# Reshaping a nanobody against an EFG/EF2 domain protein

The starting design was a 119-residue nanobody (VHH), modelled with its CDR3 lying across a helix and a neighbouring strand and loop of its target, a translation elongation factor EFG/EF2 domain-containing protein from Actinomycetes. All structures and outcomes here were computed, with the effect of each substitution inferred from predictions rather than measured.

Target sequence: MTEPRRFPPHPIRGVHVLRVPRGNCAPYINVTLDFEPAPEGFVFEAVDGVLDDWEWPEDVPSFLNHLVAGIEEELRHEDYGVVVATRAVLRHARAHQVDSGEYSFMLGGKYAVQEALGRAFGLTRRERGLH

Starting nanobody: EVQLVESGGGLVQPGGSLRLSCAASGRHFSTYFMGWFRQAPGQEREFVALISHSDASTDYSDSAKGRFTISRDNAKNTVYLQMNSLKPEDTGVYFCAASFIRSMRGAYWGQGTQVTVSS

The predicted pose of the binder on its target:
């Protein structure tokens, strides 16, 4: 029997999630994350310069907190069966006043994990049942 | 959604010591960079010390090096500043800060605790 799969099994860099609104209900999402092996558990940081163009710096901790929540919640999904040993690094993010917020950042985290899992284990969205 | 509460300030004579504590509430304490800053009346808030999410890295201002030690206890969601060899110029309100970004952009801030060093 093989060991439980560690996420990530190797560095997965440049995971870019871009979603552009197509209607009033669609969020704008634009984040780029690296996922790197860690000894254990989950660690997150954002590089200096992330969201420097955002006019209200008091929003930044809430946006990033929701991004992290999305990442961690998605990694805990039972269907993946991975051991979380992850350092996530936010390399770039952009937000728009009308179409971005806490929810869009949370979705960005979830979508980034889904993309990284596909790269890590060679799965497509169809193979994972994700769309 | 992180709340930070400082404690441990007080009046101390030059050469004395104080230990500040910052209790954090909320999720993901272990992933924050934690820092201490201070502000004297009529002056801008200035950096004192920073600790990474894992105790792996610390940084200090020139005035703090060799006298102050930052540490964290992730099990208790608490960061500490041990201040030794205190000087009158260390007087001020000391603030705890938490951020996912090392430069403390967009940090959560505490309300501060007063430290007074006088003879």
């Amino acid at each position: 029997m093989t060991e439980p799969r560690r996420f990530p099994p190797h560095p997965i860099r440049g995971v870019h999630v871009l979603r552009v609104p197509r209607g009033n209900c669609a969020p704008y999402i634009n984040v780029t994350l690296d996922f790197e092996p860690a000894p254990e558990g989950f660690v997150f940081e954002a590089v200096d310069g992330v969201l420097d163009d955002w006019e209200w710096p008091e929003d930044v901790p809430s946006f990033l907190n929701h991004l992290v929540a999305g990442i961690e919640e998605e990694l805990r999904h039972e269907d993946y069966g991975v051991v979380v040993a992850t350092r996530a690094v936010l390399r770039h993010a952009r937000a728009h006043q009308v179409d971005s917020g806490e929810y869009s950042f949370m979705l960005g985290g979830k979508y980034a994990v889904q993309e990284a899992l596909g790269r890590a284990f060679g799965l497509t969205r169809r193979e994972r049942g994700l769309h | 959604e992180v709340q930070l509460v400082e404690s441990g300030g007080g009046l101390v004579q030059p050469g004395g010591s104080l230990r500040l504590s910052c209790a954090a509430s909320g999720r993901h304490f272990s992933t924050y960079f934690m820092g201490w800053f201070r502000q004297a009346p009529g002056q801008e808030r200035e950096f004192v010390a920073l600790i990474s999410h894992s105790d792996a890295s610390t940084d200090y201002s020139d005035s703090a090096k060799g006298r102050f030690t930052i540490s964290r206890d992730n099990a208790k969601n608490t960061v500490y500043l041990q201040m030794n060899s205190l000087k009158p110029e260390d007087t001020g309100v000391y603030f705890c800060a938490a951020s996912f970004i090392r430069s403390m952009r967009g940090a959560y801030w505490g309300q501060g605790t007063q430290v007074t060093v006088s003879s």

Numbering runs sequentially along each chain and follows no antibody scheme. In CDR3, F100 lay against target F44, L64, N65 and V68 and made a backbone-to-backbone hydrogen bond with target A46. Binder I101, S103 and R105 addressed the acidic target loop carrying D48 and D52, while Y108 rested on target P61.

In CDR1, H28 met target V68 and E72, F33 leaned on target E45, and R27 sat near the like charge of target R76. CDR2 placed H53 against target V43.

## Round 1: F100→I/G106→F

Binder F100 sat between the target's strand and helix, while G106 only grazed target P57, V60 and P61. The F100→I/G106→F variant was predicted to be a far weaker binder than the running best, at this stage the starting design. It had no reliable placement on the target. Losing one ring or crowding in another could each have been responsible, and the pair was dropped.

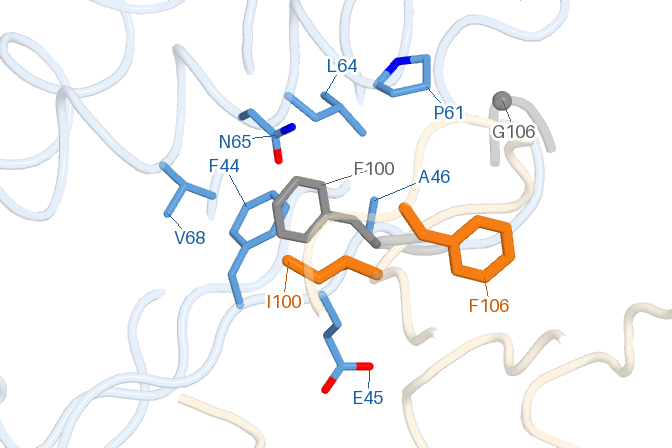
F100→I/G106→F near target F44, P61, L64 and V68, with old side chains in gray, new ones in orange and target residues in blue. Only one of the repeated predictions is pictured each time, with dashes for its possible hydrogen bonds; the discussion ignores those that don't recur across predictions.

## Round 2: Y108→A

The ring of binder Y108 rested on target P61. With Y108→A in place, the target was predicted to be engaged less well than by the running best. The variant found no dependable pose. Aromatic rings stack well on proline, and a methyl group probably could not reach far enough to substitute, so tyrosine stayed.

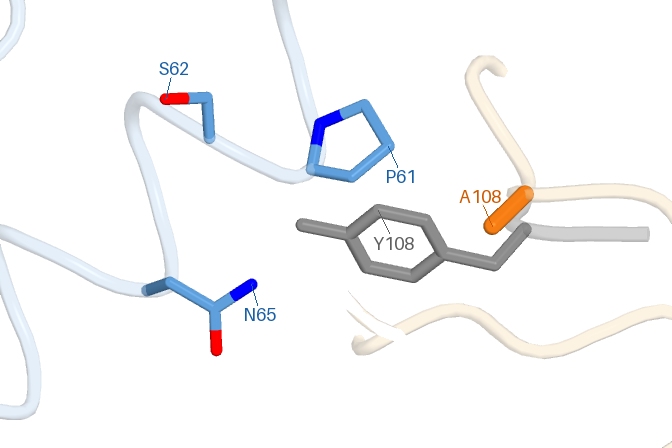
Y108→A beside target P61, S62 and N65.

## Round 3: G106→A

Binder G106, having no side chain, barely reached target P57, V60 and P61. The computed effect of G106→A was improved engagement, and this variant became the running best.

The new methyl group packed against target V60 and P61. Binder R105 gained a hydrogen bond to the backbone of target V50, while S103 lost its backbone bond to target D48. Alanine plausibly filled a small nonpolar gap and may also have steadied the loop.

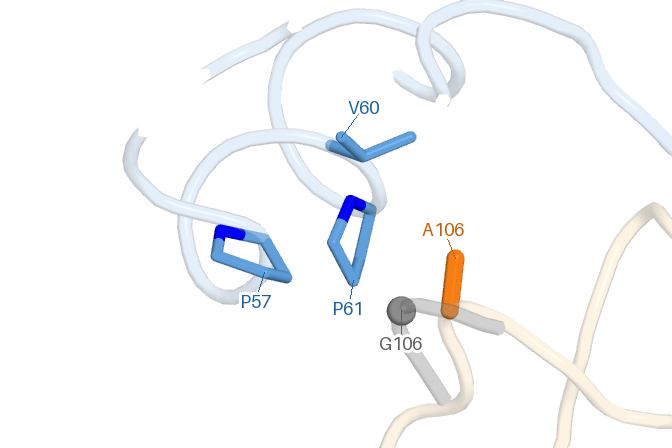
G106→A with target P57, V60 and P61.

## Round 4: F100→D

Binder F100 touched target F44, L64, N65 and V68, with its backbone bonded to target A46. The prediction for F100→D was much looser binding than the running best, and it was discarded. No convincing complex emerged. A carboxylate is costly to strip of water, and this largely hydrophobic site presumably offered nothing in return.

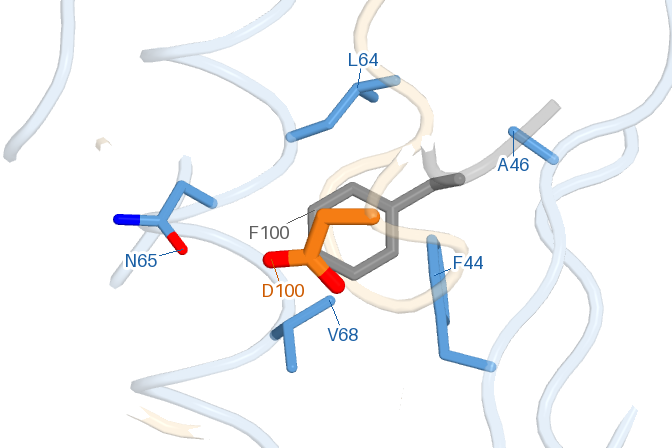
F100→D laid onto the earlier design's pose, among target F44, A46, L64 and V68.

## Round 5: I101→L/S103→N

Binder I101 packed against target A46, D48 and L64, and S103 hydrogen-bonded to target D48. The predicted effect of I101→L/S103→N was much weaker binding, so neither was kept. The variant could not be placed with confidence. Moving a branch point and enlarging a polar side chain are modest changes, which suggests a close fit here, but their effects could not be separated.

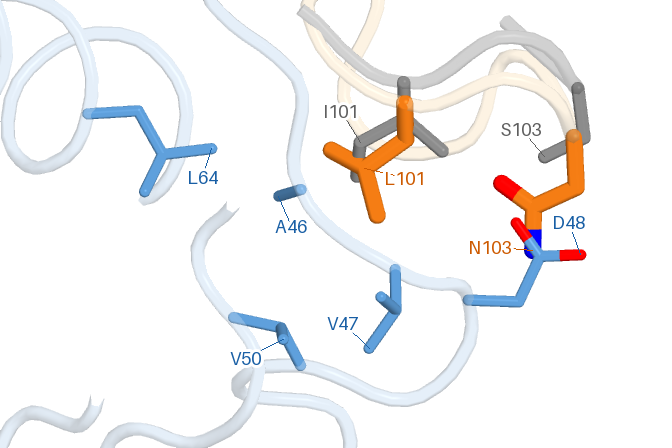
I101→L/S103→N alongside target A46, D48, V50 and L64.

## Round 6: Y32→F/F100→G

Binder Y32 brushed target N65, and F100 still occupied its site between target F44, L64 and V68. The Y32→F/F100→G variant was a far weaker predicted binder than the running best and was set aside. Its position on the target was uncertain. Deleting the whole side chain at 100 was the likelier cause, although the lost tyrosine hydroxyl was never tested alone.

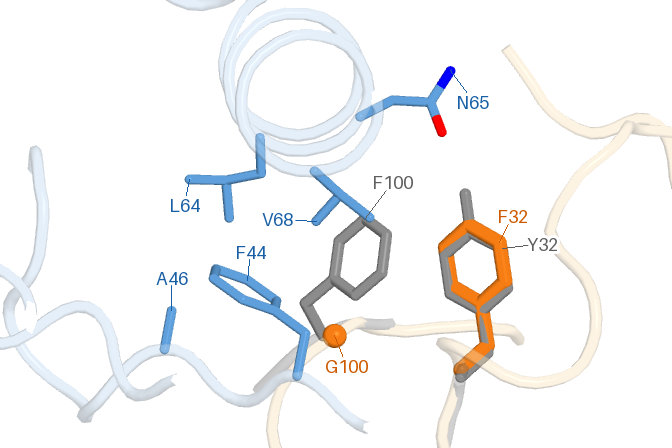
Y32→F/F100→G superimposed on the earlier design's pose, with target F44, L64, N65 and V68.

## Round 7: A106→N

Binder A106 lay against target V60 and P61. With A106→N in place, the target was predicted to be engaged about as well as by the running best.

Asparagine touched the same two residues, though binder R105 lost its bond to the backbone of target V50. The site apparently accepted a somewhat larger, polar group, so having a small side chain may have mattered more than its hydrophobicity. Alanine was retained.

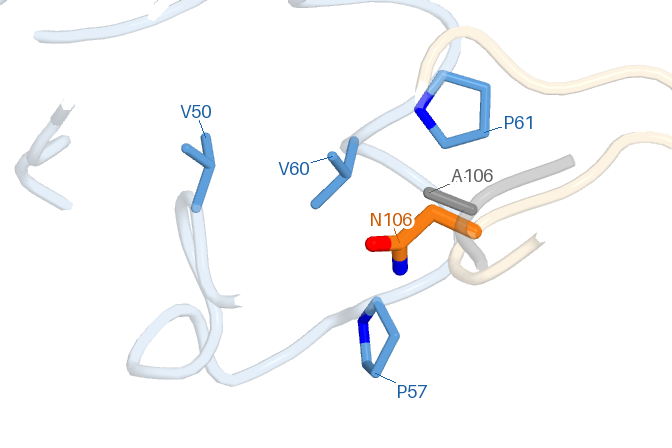
A106→N next to target V50, V60 and P61.

## Round 8: F33→I

Binder F33 leaned on target E45. Predicted engagement after F33→I was comparable to the running best, and the substitution was not carried forward. Isoleucine kept the contact, and binder R102 formed a salt bridge with the same glutamate. An aromatic ring therefore seemed unnecessary at this position.

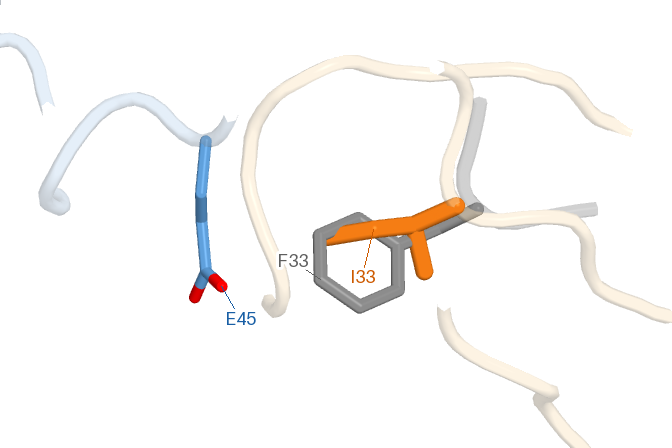
F33→I facing target E45.

## Round 9: H28→F/F33→L

Binder H28 packed on target V68 and hydrogen-bonded to target E72, while F33 contacted target E45. The H28→F/F33→L pair was predicted to bind more tightly, and it became the running best.

F28 gave up the hydrogen bond but spread across target N65, V68, A69 and E72, whereas L33 hardly reached target E45. Binder T31 now packed on target F44, and R102 paired with target E45. Broader nonpolar coverage of the helix is an attractive explanation, but neither substitution was tried alone, so the gain belonged to the pair.

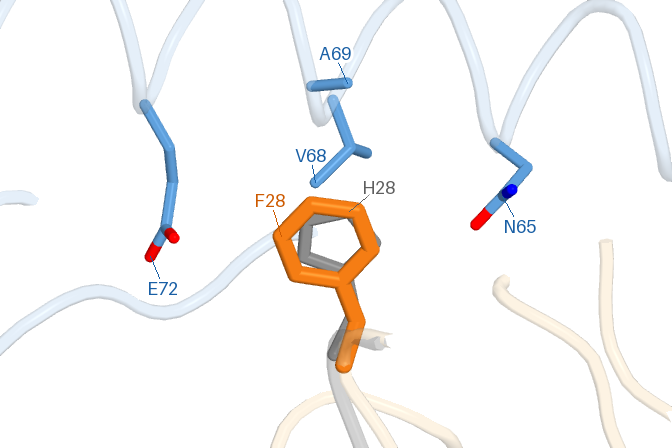
H28→F against target N65, V68, A69 and E72.

## Round 10: F100→I

In the new running best, binder F100 contacted target F44, L64 and V68 and kept its backbone bond to target A46. F100→I, this time alone, was predicted to give far weaker binding, and phenylalanine stayed.

No trustworthy pose remained. Hydrophobicity alone was evidently insufficient, perhaps because a shorter, β-branched side chain could not span strand and helix as the flat ring did. This substitution could have accounted for round 1 by itself, leaving the effect of G106→F unknown.

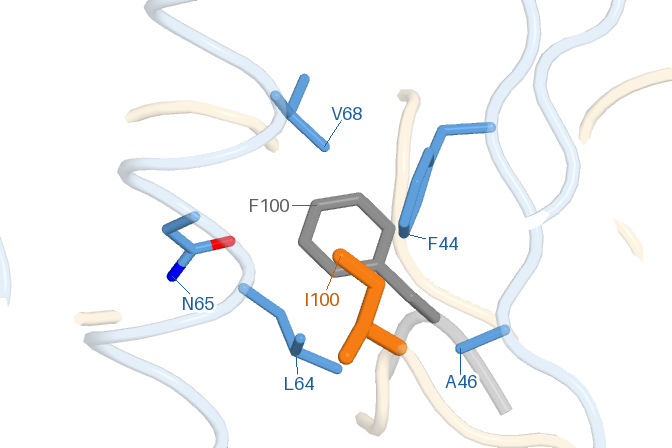
F100→I amid target F44, A46, L64 and V68.

## Round 11: I101→S

Binder I101 was seated against target A46, D48 and L64. The I101→S variant was computed to be a weaker binder than the running best and was not kept.

Serine only skimmed target A46, V47 and D48. Binder S103 regained its backbone bond to target D48, but T31 lost its packing on target F44. The extra polar contact apparently did not repay the loss of isoleucine's nonpolar bulk.

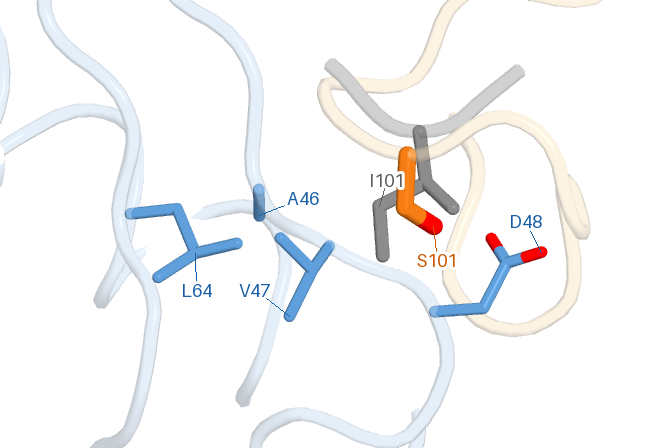
I101→S near target A46, V47, D48 and L64.

## Round 12: F28→L

Binder F28 covered target N65, V68, A69 and E72. With F28→L in place, the target was predicted to be engaged about as well as by the running best, which stayed unchanged.

Leucine touched only target V68 and A69. Binder T31 came away from target F44, and binder E1 approached the like charge of target E102. That these changes cost so little suggests that covering the valine and alanine was the useful part of the contact.

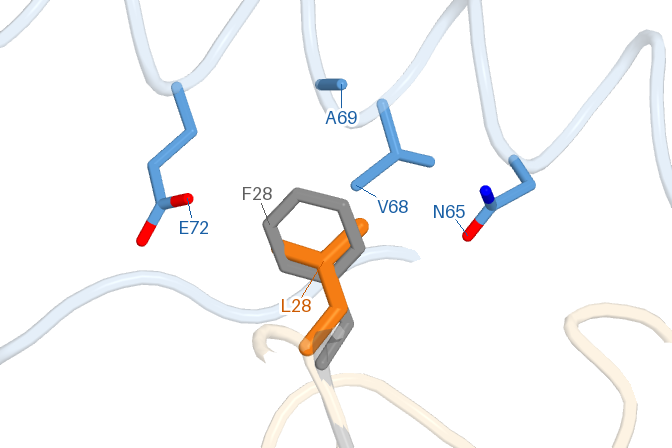
F28→L over target N65, V68, A69 and E72.

## Round 13: F100→T

Binder F100 bridged target F44 on the strand and L64 and V68 on the helix. Modelling put F100→T far looser than the running best, and it was rejected. The variant had no well-defined binding position. Threonine is small, branched and partly polar, and like the other replacements it probably left the ring's space unfilled.

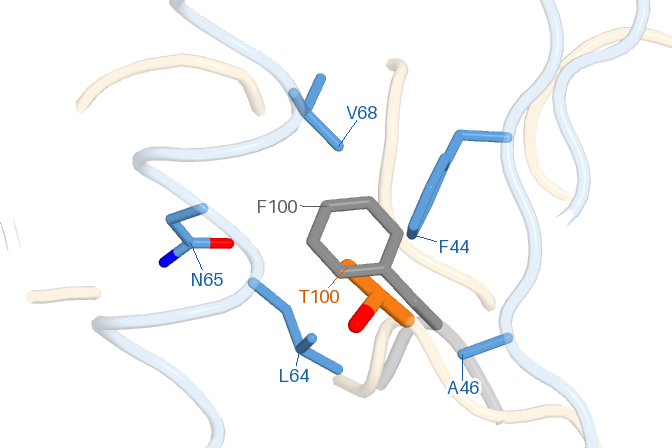
F100→T with target F44, A46, L64 and V68.

## Round 14: H53→R/A106→M

Binder H53 packed against target V43, and A106 against target V60 and P61. The expected effect of H53→R/A106→M was a large weakening of binding, so both were dropped. No credible pose was obtained. Each introduced a longer side chain at an existing contact, and either might have caused crowding.

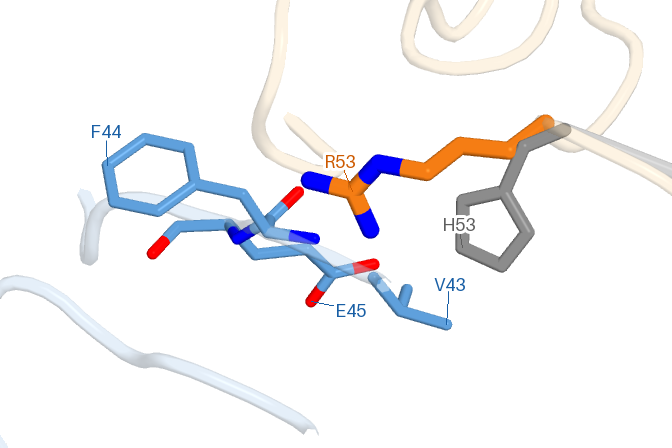
H53→R laid onto the earlier design's pose, beside target V43, F44 and E45.

## Round 15: L33→G

Binder L33 made only glancing contact with target E45. The L33→G variant was a weaker predicted binder than the running best, and leucine remained.

Glycine had no consistent target contact, and binder T31 lost its packing on target F44. So slight a direct contact hardly explained the decline. Phenylalanine, isoleucine and leucine had all been accommodated here, so bulk at 33 may have supported the nanobody's own loops.

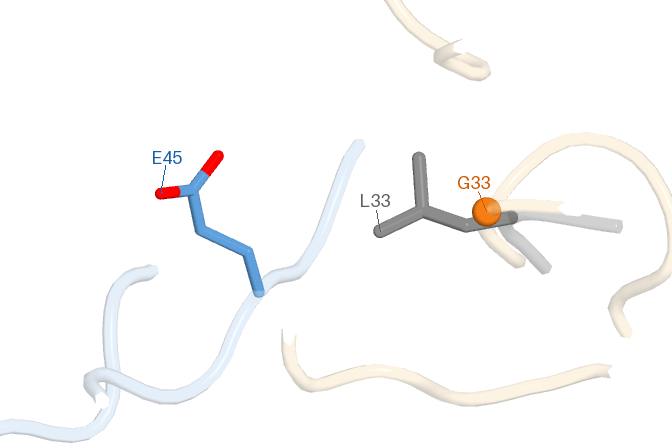
L33→G opposite target E45.

## Round 16: R105→K

Binder R105 formed salt bridges with target D48 and D52 and a hydrogen bond to the backbone of target V50. With R105→K in place, the target was predicted to be engaged better, making this the running best.

Lysine kept only the salt bridge to target D52. Its positive charge still suited the acidic loop, but the contacts did not explain why fewer interactions fared better.

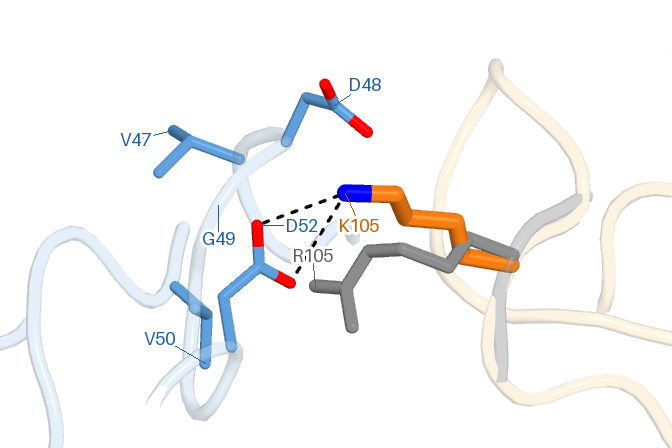
R105→K by target D48, V50 and D52.

## Round 17: T31→S

Binder T31 lay along target F42, V43 and F44. The computed effect of T31→S was reduced engagement relative to the running best, so threonine was kept.

Serine still touched target F44 and hydrogen-bonded to its backbone, and binder Y108 gained a bond to the backbone of target P61. However, the packing on target F42 and V43 disappeared, as did the salt bridge from binder R102 to target E45. Threonine's methyl group probably helped seat CDR1 on the strand.

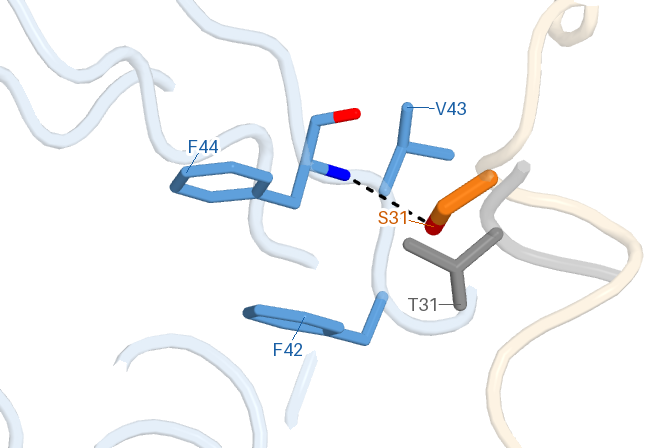
T31→S along target F42, V43 and F44.

## The final design

The best design overall came from round 16 and carried H28→F/F33→L/R105→K/G106→A. It was predicted to bind far better than the start, though its modelled interface was only moderately certain.

Final nanobody: EVQLVESGGGLVQPGGSLRLSCAASGRFFSTYLMGWFRQAPGQEREFVALISHSDASTDYSDSAKGRFTISRDNAKNTVYLQMNSLKPEDTGVYFCAASFIRSMKAAYWGQGTQVTVSS

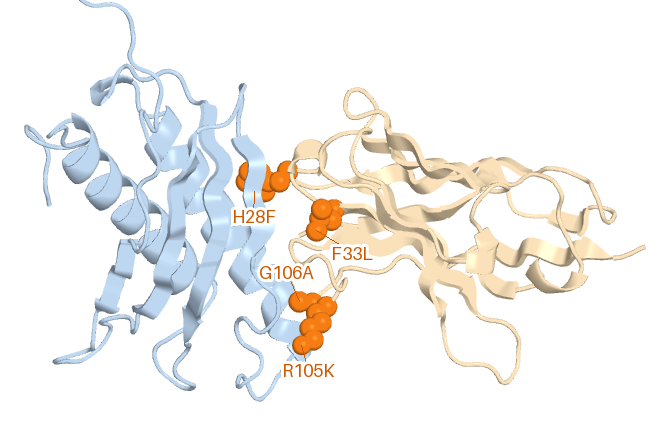
The whole final complex, with the target in pale blue, the binder in pale orange and side chains that differ from the start as orange spheres.

## What this target wants

The predictions favored, above all, phenylalanine at binder position 100, spanning target F44, L64 and V68, with its backbone bonded to target A46. Around it they favored isoleucine at 101 against target A46 and D48, threonine at 31 along the target strand, and tyrosine at 108 on target P61. Phenylalanine or leucine served at binder 28 over target V68 and A69, as did a small side chain, alanine or asparagine, at 106 against target V60 and P61.

At the acidic target loop, lysine was preferred to arginine at binder 105, facing target D52. Binder R102 paired with target E45, S103 with target D48 and H53 with the target strand, though none was tested alone.

The changes to avoid, on these predictions, were aliphatic, polar or charged replacements at binder 100, shrinking 31, 101 or 108, and glycine at 33 or 106. Extra hydrogen bonds did not make up for lost packing at 31 or 101.